# A nanobody against a Paenibacillus spore coat protein

An isoleucine sits on a helix of this Paenibacillus spore coat protein, its greasy side chain within reach of both CDR2 and CDR3 of a nanobody. Around it lie a methionine, several glutamines and a few charged residues. What kind of partner suits such a surface? Every structure and binding outcome here comes from computation, and nothing has been measured.

Target sequence: MNNHQMQPLSVKELEYISDSISNEDMQIKLCSAAAISSQTPAIQQACMQYVRIHEQHLQRLADSIRQHEALAPSHMQ

Starting nanobody: EVQLVESGGGLVQAGDSLRLSCTASGRTSSIAAVAWFRQAPGKEREFVSVILLRTRVADYADSVRGRFSISADSAKNTVYLQMNSLKPEDTAVYYCAVQDYSGYYGLKRPEDYDHWGQGTQVTVSS

In silico complex, binder last:
């Protein structure tokens, strides 16, 4: 956490990442519903922009898990 | 580079059903939305339906709501438009179009879409 080398994820860090993934997924669903129900192009564009932002966040969270799995993936609880 | 192929058009009578297919190939993993548009002779392309692939939420133009249904089969990279209770006013060339996650687009205008199929003719006779 406080150095530049990658470290194995702690149980607490995994919980935070899992909660963040759930939040991003919910935001994608809400923003998608708002985008698709609108008849106003500007509102559709804004809502789709938020969908893309949350998709990018979700991808970064998934990548973080993959990058750290090789260090100590399975012997922690 | 996405390639789209529509199929399923044809000549039918009013009240009949048709199912259109739009199959994507190439870089399909970045597709965010798939829409159907149609163009009747002498008219501009008009929105018919859209589906967001990740969440499967969909919407329809008022003129087709309750009669048309859009769905996706991700295993086949295919989006379908089920068209029931067809009317002569549904006669048009139907196009599928896709947008990916790289743009900042709306959902229901032709300019919101990056890639287009060649179109399939649907003709509904009285």
């Amino acid at each position: 956490m406080n150095n530049h080398q990658m470290q194995p994820l702690s149980v607490k860090e995994l919980e935070y990442i899992s909660d963040s993934i759930s939040n991003e997924d919910m935001q994608i669903k809400l923003c998608s519903a708002a985008a698709i129900s609108s008849q106003t192009p500007a509102i559709q564009q804004a809502c789709m922009q938020y969908v893309r932002i949350h998709e990018q966040h979700l991808q970064r969270l998934a990548d973080s898990i993959r990058q750290h799995e090789a260090l100590a993936p399975s012997h922690m609880q | 580079e996405v390639q789209l192929v529509e199929s399923g058009g044809g000549l039918v009578q009013a009240g009949d059903s048709l199912r259109l297919s739009c199959t994507a190939s190439g870089r399909t993993s970045s597709i965010a939305a798939v829409a159907w548009f149609r163009q009747a002779p002498g008219k501009e392309r008009e929105f018919v339906s859209v589906i967001l692939l990740r969440t499967r939420v969909a919407d329809y133009a008022d003129s087709v709501r309750g009669r048309f249904s859009i769905s996706a089969d991700s295993a086949k990279n295919t989006v379908y438009l089920q068209m029931n209770s067809l009317k002569p006013e549904d006669t048009a060339v139907y196009y599928c179009a896709v947008q990916d996650y790289s743009g900042y687009y709306g959902l229901k205008r032709p300019e919101d879409y990056d890639h287009w199929g060649q179109g399939t003719q649907v003709t509904v006779s009285s």

Residues are numbered sequentially along each chain, with no antibody numbering scheme. Each trial edits the baseline, the best nanobody so far.

The isoleucine is the target's Ile36. At the start, the binder's CDR2 meets it with Val50, Leu52, Val57 and Asp59, and CDR3 with Leu107. Nearby, binder Arg54 forms a salt bridge with target Asp25, and binder Tyr104 rests against target Gln49.

## The rim and center of the site

Trial 1. What do two conservative CDR3 edits, D100E/Y105F, do?

Result: Predicted affinity is lower. In the baseline, binder Asp100 has no steady target contact, and Tyr105 only grazes target Gln44, Gln45, Met48 and Arg52. The variant cannot be placed reliably on the target, and such faint contacts do not explain why.

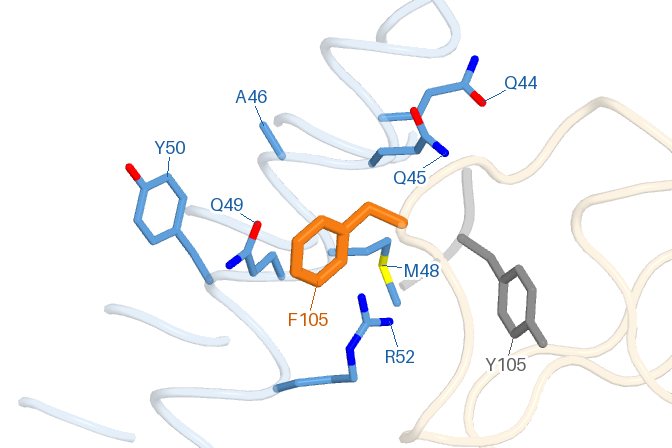
Y105F, overlaid on the baseline pose near target Gln44, Gln45, Met48 and Arg52, with the old side chain gray, the new one orange and target residues blue. These views use one predicted model apiece and draw its polar contacts as dashes; the discussion ignores those that don't recur across predictions.

Trial 2. How does R54F/Y101T fare, adding a ring to CDR2 and taking one from CDR3?

Result: It lowers predicted affinity. Binder Arg54 pairs with target Asp25 and leans on Ile28, while binder Tyr101 skims target Arg52. Phenylalanine cannot form the salt bridge, which may matter, but the variant has no dependable pose and either edit could be responsible.

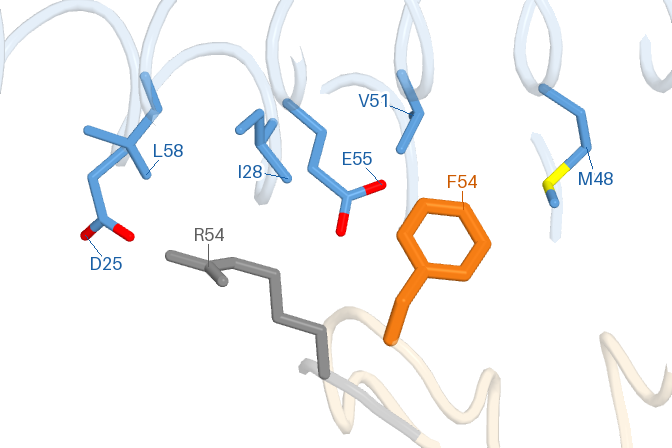
R54F beside target Asp25, Ile28 and Glu55.

Trial 3. What if three positions turn more polar, with L52N/G103D/Y104N?

Result: Again predicted affinity is lower, and the binding mode is uncertain. Binder Leu52 normally nestles among target Ser32, Ile36 and Met48. Asparagine there would plausibly bury an amide with few hydrogen-bond partners. The variant also gives up Tyr104's contact with target Gln49 and adds a charge near target Arg52, so the cause is not isolated.

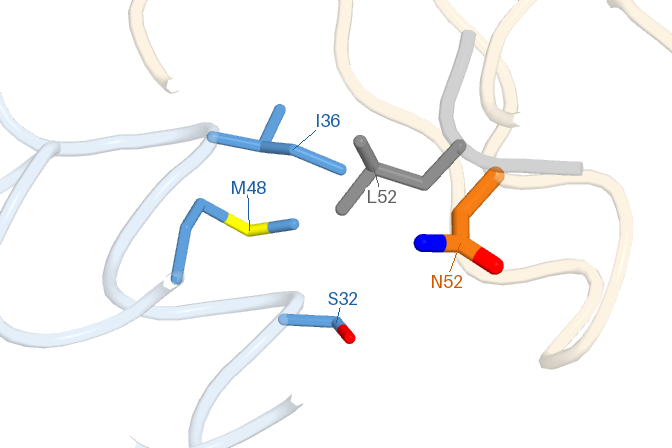
L52N among target Ser32, Ile36 and Met48.

## The tip of CDR2

Trial 4. What follows from R54N/V57L, which shortens one side chain and lengthens another?

Result: Predicted affinity is much higher, and this becomes the baseline. Binder Asn54 trades the salt bridge for hydrogen bonds to target Ser32 and Glu55. Leu57 keeps valine's contacts with target Ser32 and Ile36 and also reaches Ala33. Elsewhere, binder Tyr101 gains a hydrogen bond to target Glu55. The salt bridge is evidently dispensable, though neither edit can take the credit alone.

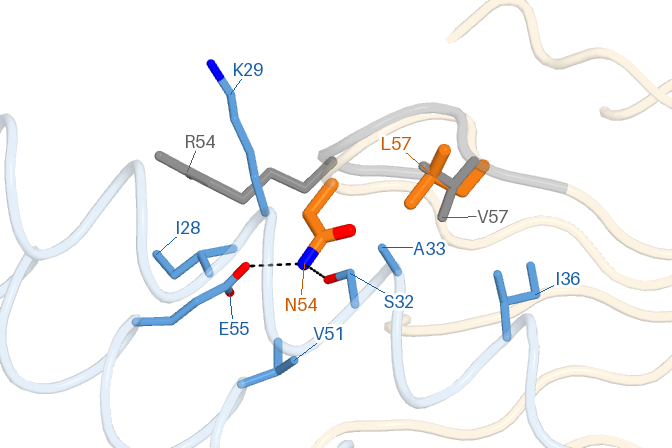
R54N/V57L with target Ser32, Ala33, Ile36 and Glu55.

Trial 5. Where does L52T/N54F/G106K take the design?

Result: To a much lower predicted affinity, with no convincing complex. Threonine offers less nonpolar surface than binder Leu52 to target Ile36 and Met48, and phenylalanine cannot make Asn54's side-chain hydrogen bonds. Lysine adds bulk where binder Gly106 brushes target Pro41, Gln44 and Gln45. Any of these could contribute.

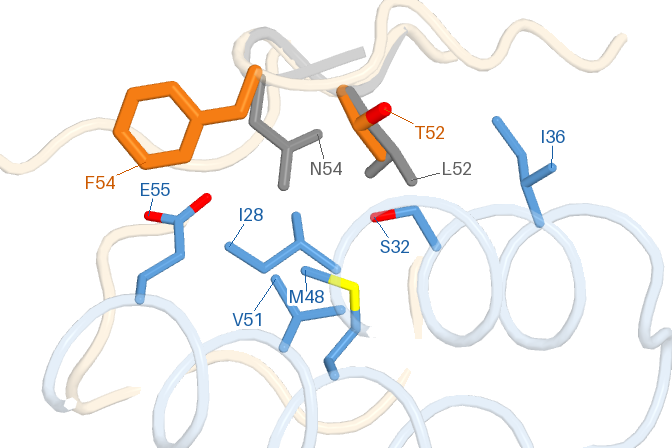
N54F/L52T, overlaid on the baseline pose near target Ser32, Ile36, Met48 and Glu55.

Trial 6. And N54K/A58R/G106I, which gives CDR2 two positive charges?

Result: Predicted affinity is far lower. Lysine replacing binder Asn54 might in principle pair with target Glu55, but no reliable pose emerges to show it. Binder Ala58, at the fringe of target Ile36, and Gly106 both become much larger, so crowding is one possible cause.

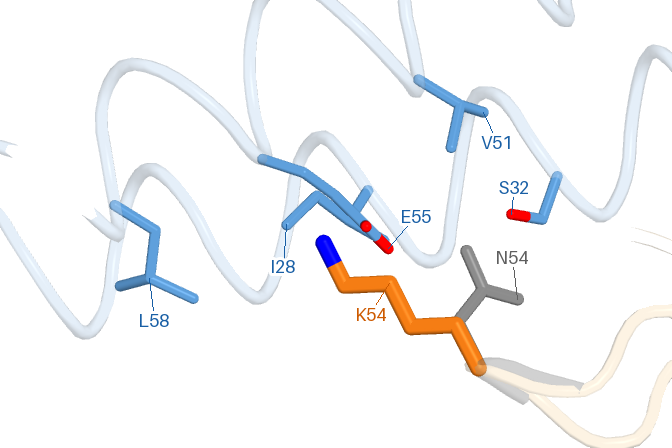
N54K, overlaid on the baseline pose near target Ser32 and Glu55.

## CDR3 beside the target's Pro41 and Gln44

Trial 7. What happens when two neighbors change in G106N/L107Y?

Result: The pair makes predicted affinity much lower and leaves the pose unresolved. Binder Leu107 fits against target Ala35, Ile36 and Met48, and its backbone hydrogen-bonds to Gln44. A tyrosine ring may be too large for that spot, although the loss of Gly106 could also be the cause.

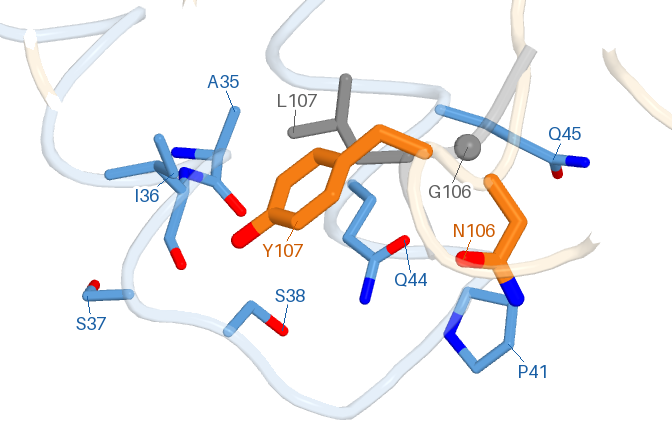
L107Y/G106N, overlaid on the baseline pose near target Ala35, Ile36, Pro41 and Gln44.

Trial 8. Does a more hydrophobic CDR3, from S102A/G106L, change things?

Result: Yes, predicted affinity is much lower, and the nanobody finds no settled position. Binder Ser102 has only a glancing contact with target Arg52, and Gly106 is just as loosely engaged. These contacts offer no explanation, but glycine permits backbone angles that other residues resist, and the loop may need them.

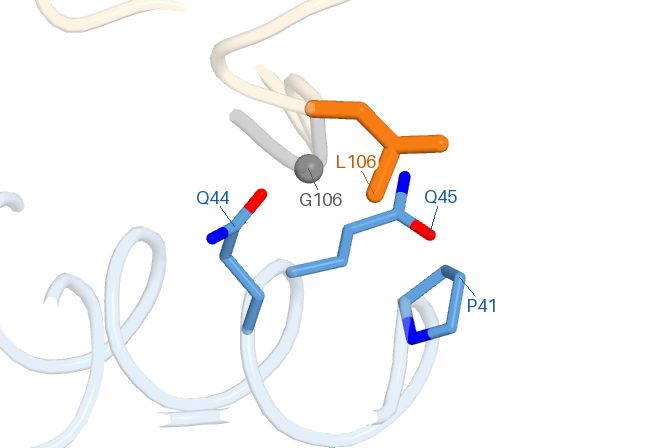
G106L near target Pro41, Gln44 and Gln45.

Trial 9. What about two small hydroxyl side chains, Y104T/G106S?

Result: Predicted affinity is far lower, without a trustworthy pose. The binder loses the ring that meets target Gln49, and serine is only a modest addition at 106. Every replacement of Gly106 has accompanied a large drop, suggesting a role in loop shape, though none is tested alone.

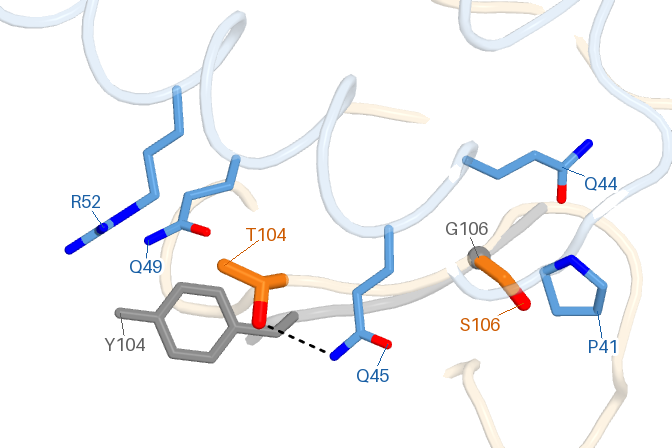
Y104T/G106S near target Pro41, Gln44, Gln45 and Gln49.

Trial 10. How does the interface respond to L52S/L107H, one edit in each loop?

Result: With much lower predicted affinity and no well-defined complex. Both binder leucines contact target Ile36 and Met48 in the baseline. Small, polar serine and the polar ring of histidine are probably poor covers for this oily patch.

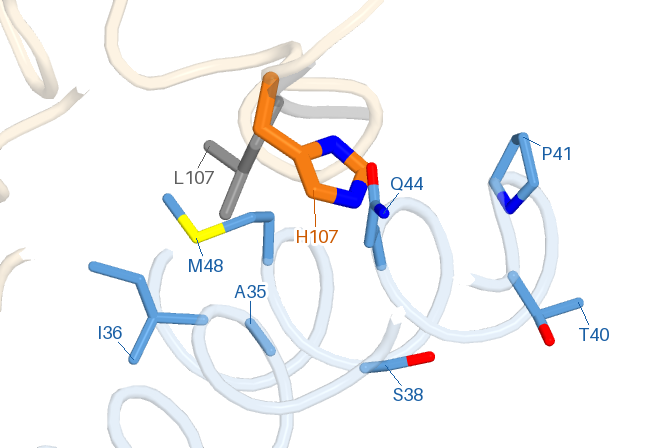
L107H, overlaid on the baseline pose near target Ala35, Ile36, Gln44 and Met48.

## CDR3 along the target's Gln45 to Arg52

Trial 11. What comes of removing two hydroxyl groups with S102A/Y104I?

Result: Predicted affinity is higher, and both edits enter the baseline. Binder Ala102 now lies against target Met48. Ile104 gives up tyrosine's contact with target Gln49 and makes a backbone hydrogen bond to Gln45, perhaps because a more compact side chain lets the loop sit differently. The gain comes even though binder Tyr101 loses its bond to target Glu55 and Leu107 slips off Ile36. Since S102A is tolerated here, G106L is the likelier culprit in trial 8.

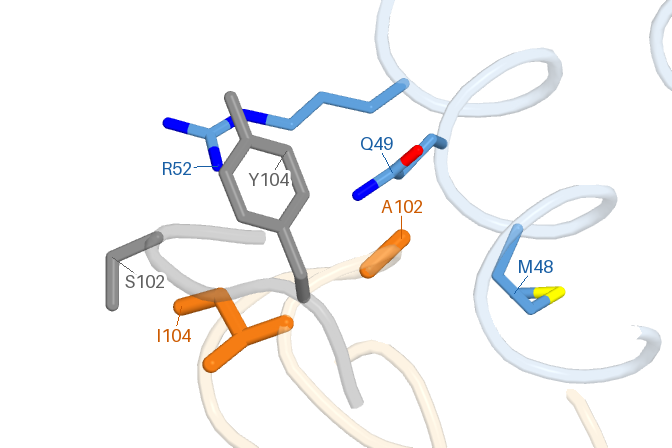
Y104I/S102A with target Met48, Gln49 and Arg52.

Trial 12. Does trimming two side chains, Y101F/I104V, make a difference?

Result: Predicted affinity is about the same, so the baseline stays. Binder Phe101 grazes target Arg52 just as tyrosine does. Val104 lacks the backbone bond to target Gln45 and only skims Gln45 and Arg52. Both trims seem tolerable, unless their effects cancel.

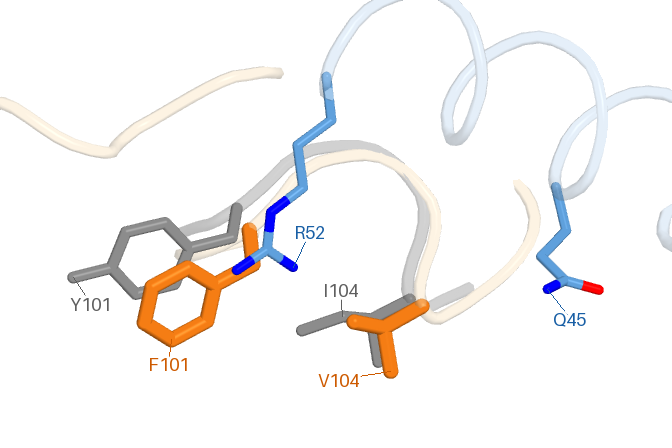
I104V/Y101F near target Gln45 and Arg52.

## Both loops across the helical face

Trial 13. What is the effect of N54H/L107T?

Result: Much lower predicted affinity, with the pose in doubt. In the baseline, binder Asn54 hydrogen-bonds to target Glu55, and Leu107 contacts target Ala35, Gln44 and Met48. Histidine can also hydrogen-bond but is bulkier, while threonine may be too short and polar to fill leucine's place.

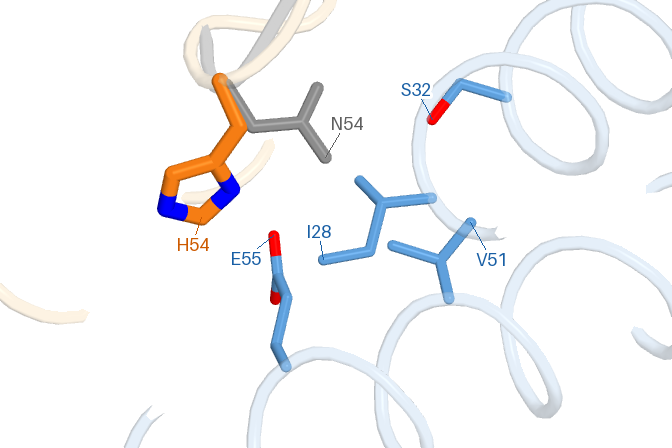
N54H, overlaid on the baseline pose near target Ser32 and Glu55.

Trial 14. What if V50T/Y105E brings in a hydroxyl and a negative charge?

Result: Predicted affinity is lower, though the complex can still be modelled. Binder Thr50 barely reaches target Ile36, which valine contacts firmly, and Glu105 stays peripheral, near target Gln44 and Gln45. Binder Tyr101 regains its bond to target Glu55, and Ile104 picks up target Met48 and Gln49, while Ala102 loses Met48. Poorer cover of Ile36 may outweigh those gains, but the new charge could matter too.

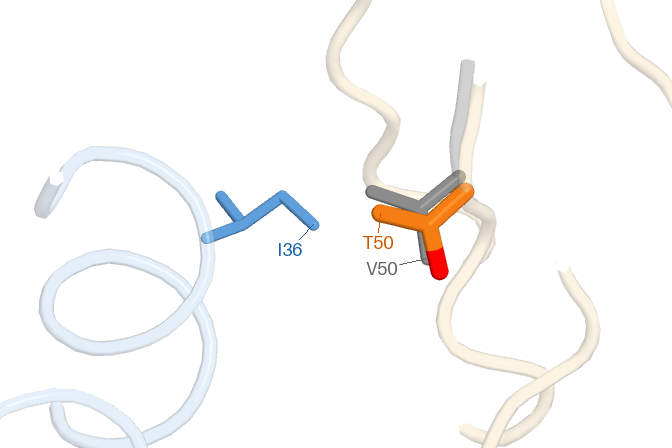
V50T beside target Ile36.

Trial 15. How do three nonpolar substitutions, A102V/Y105L/L107M, turn out?

Result: They leave predicted affinity far lower, with no credible binding mode. Valine adds branching where binder Ala102 meets target Met48, and methionine reshapes Leu107's contact with the same residue. Tyr105 is only marginally involved, at target Gln45. The inference is that shape matters here as well as hydrophobicity.

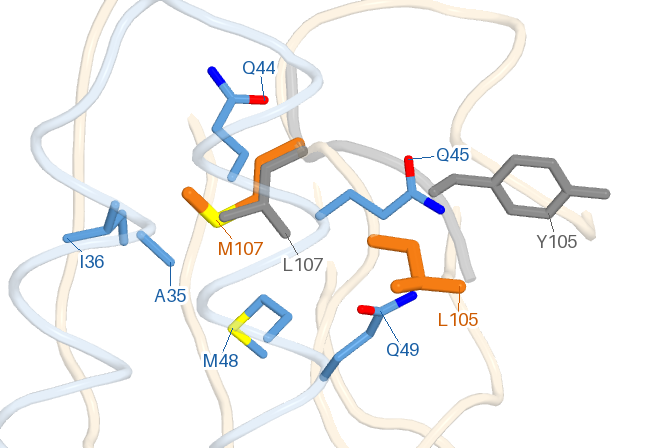
L107M/Y105L, overlaid on the baseline pose near target Ala35, Gln44, Gln45 and Met48.

Trial 16. What does N54L/Y101F/Y105S do to the two loops?

Result: It gives higher predicted affinity, and all three edits are carried forward. Binder Leu54 rests against target Glu55 in place of a hydrogen bond. Phe101 settles against target Val51 and Arg52, with a backbone hydrogen bond to Arg52, while Ser105 stays at the margin. Binder Thr55 gains target Ile28, and Ile104 gains target Gln45 and Met48, though Ala102 loses Met48.

Long polar side chains such as arginine and glutamate have carbon stems that can support nonpolar contacts. Y101F makes no such contacts in trial 12, so its fit here probably depends on the accompanying residues.

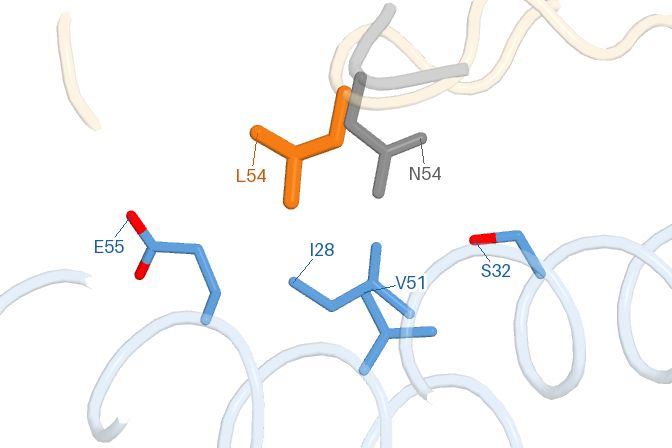
N54L near target Ile28, Ser32, Val51 and Glu55.

Trial 17. What happens with larger side chains, V50F/L52R/I104Y?

Result: Predicted affinity is much lower, and no pose is dependable. The edits put a ring and a charge where binder Val50 and Leu52 meet target Ile36. They also replace Ile104, which now lies along target Gln45, Met48, Gln49 and Arg52. Tyrosine is accommodated at 104 in earlier baselines, so the CDR2 edits are the stronger suspects.

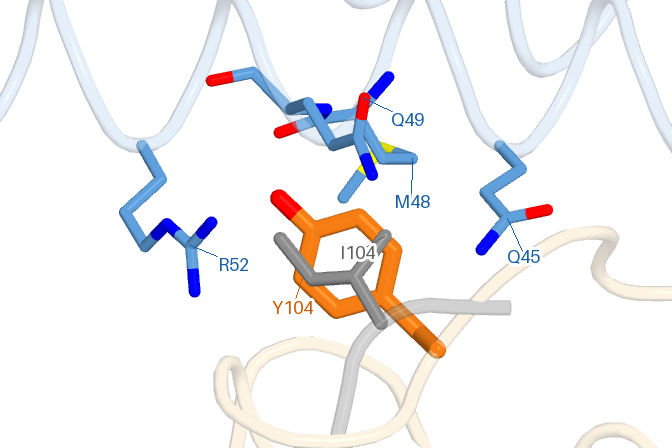
I104Y, overlaid on the baseline pose near target Gln45, Met48, Gln49 and Arg52.

Trial 18. How does V50M/I104S/S105T compare?

Result: Its predicted affinity is far lower, and its placement is uncertain. Serine lacks the nonpolar bulk that binder Ile104 lays along the target helix, and methionine may overfill Val50's space beside target Ile36. Threonine adds a methyl group at the edge, near target Gln44 and Gln45. Their separate effects are unknown.

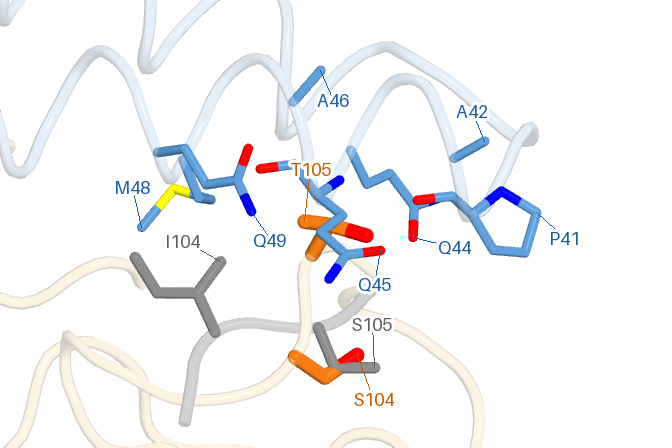
I104S/S105T, overlaid on the baseline pose near target Gln44, Gln45, Met48 and Gln49.

## The whole interface

The best design comes from trial 16 and carries R54L/V57L/Y101F/S102A/Y104I/Y105S relative to the start. Its predicted affinity is much higher than the starting nanobody's, and its interface is modelled with moderate confidence.

Final nanobody: EVQLVESGGGLVQAGDSLRLSCTASGRTSSIAAVAWFRQAPGKEREFVSVILLLTRLADYADSVRGRFSISADSAKNTVYLQMNSLKPEDTAVYYCAVQDFAGISGLKRPEDYDHWGQGTQVTVSS

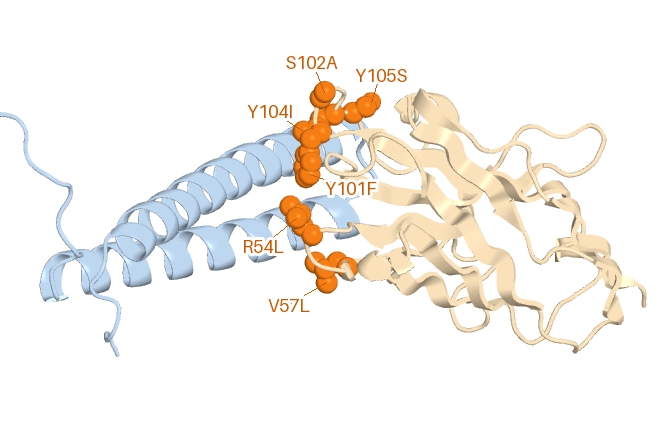
The final complex, with the target pale blue, the binder pale orange and side chains that differ from the start as orange spheres.

So what does this target want? The predictions favor aliphatic cover for its Ile36 and Met48, supplied by binder Val50, Leu52, Leu57, Ile104 and Leu107. Isoleucine or valine suits 104, and phenylalanine at 101 can lie along target Val51 and Arg52. At 54, beside target Glu55, the preferred residues are mid-sized asparagine and leucine, with no salt bridge required.

Hydrogen bonds involving backbone complete the fit. The main chain of binder Phe101, Ile104 and Leu107 bonds to target Arg52, Gln45 and Gln44 respectively, and binder Lys108 bonds to the main chain of target Ile36 and Ser38. Binder Thr55 and Arg109, never edited, meet the target at Ile28 and Pro41 on the flanks.

The predictions also favor keeping Gly106 and leaving 102 and 105 small. They argue against polar replacements at 50, 52 and 107, small polar residues at 104, rings at 54, and added bulk at 50. Because every trial combines edits, each preference is an inference from the pattern across variants.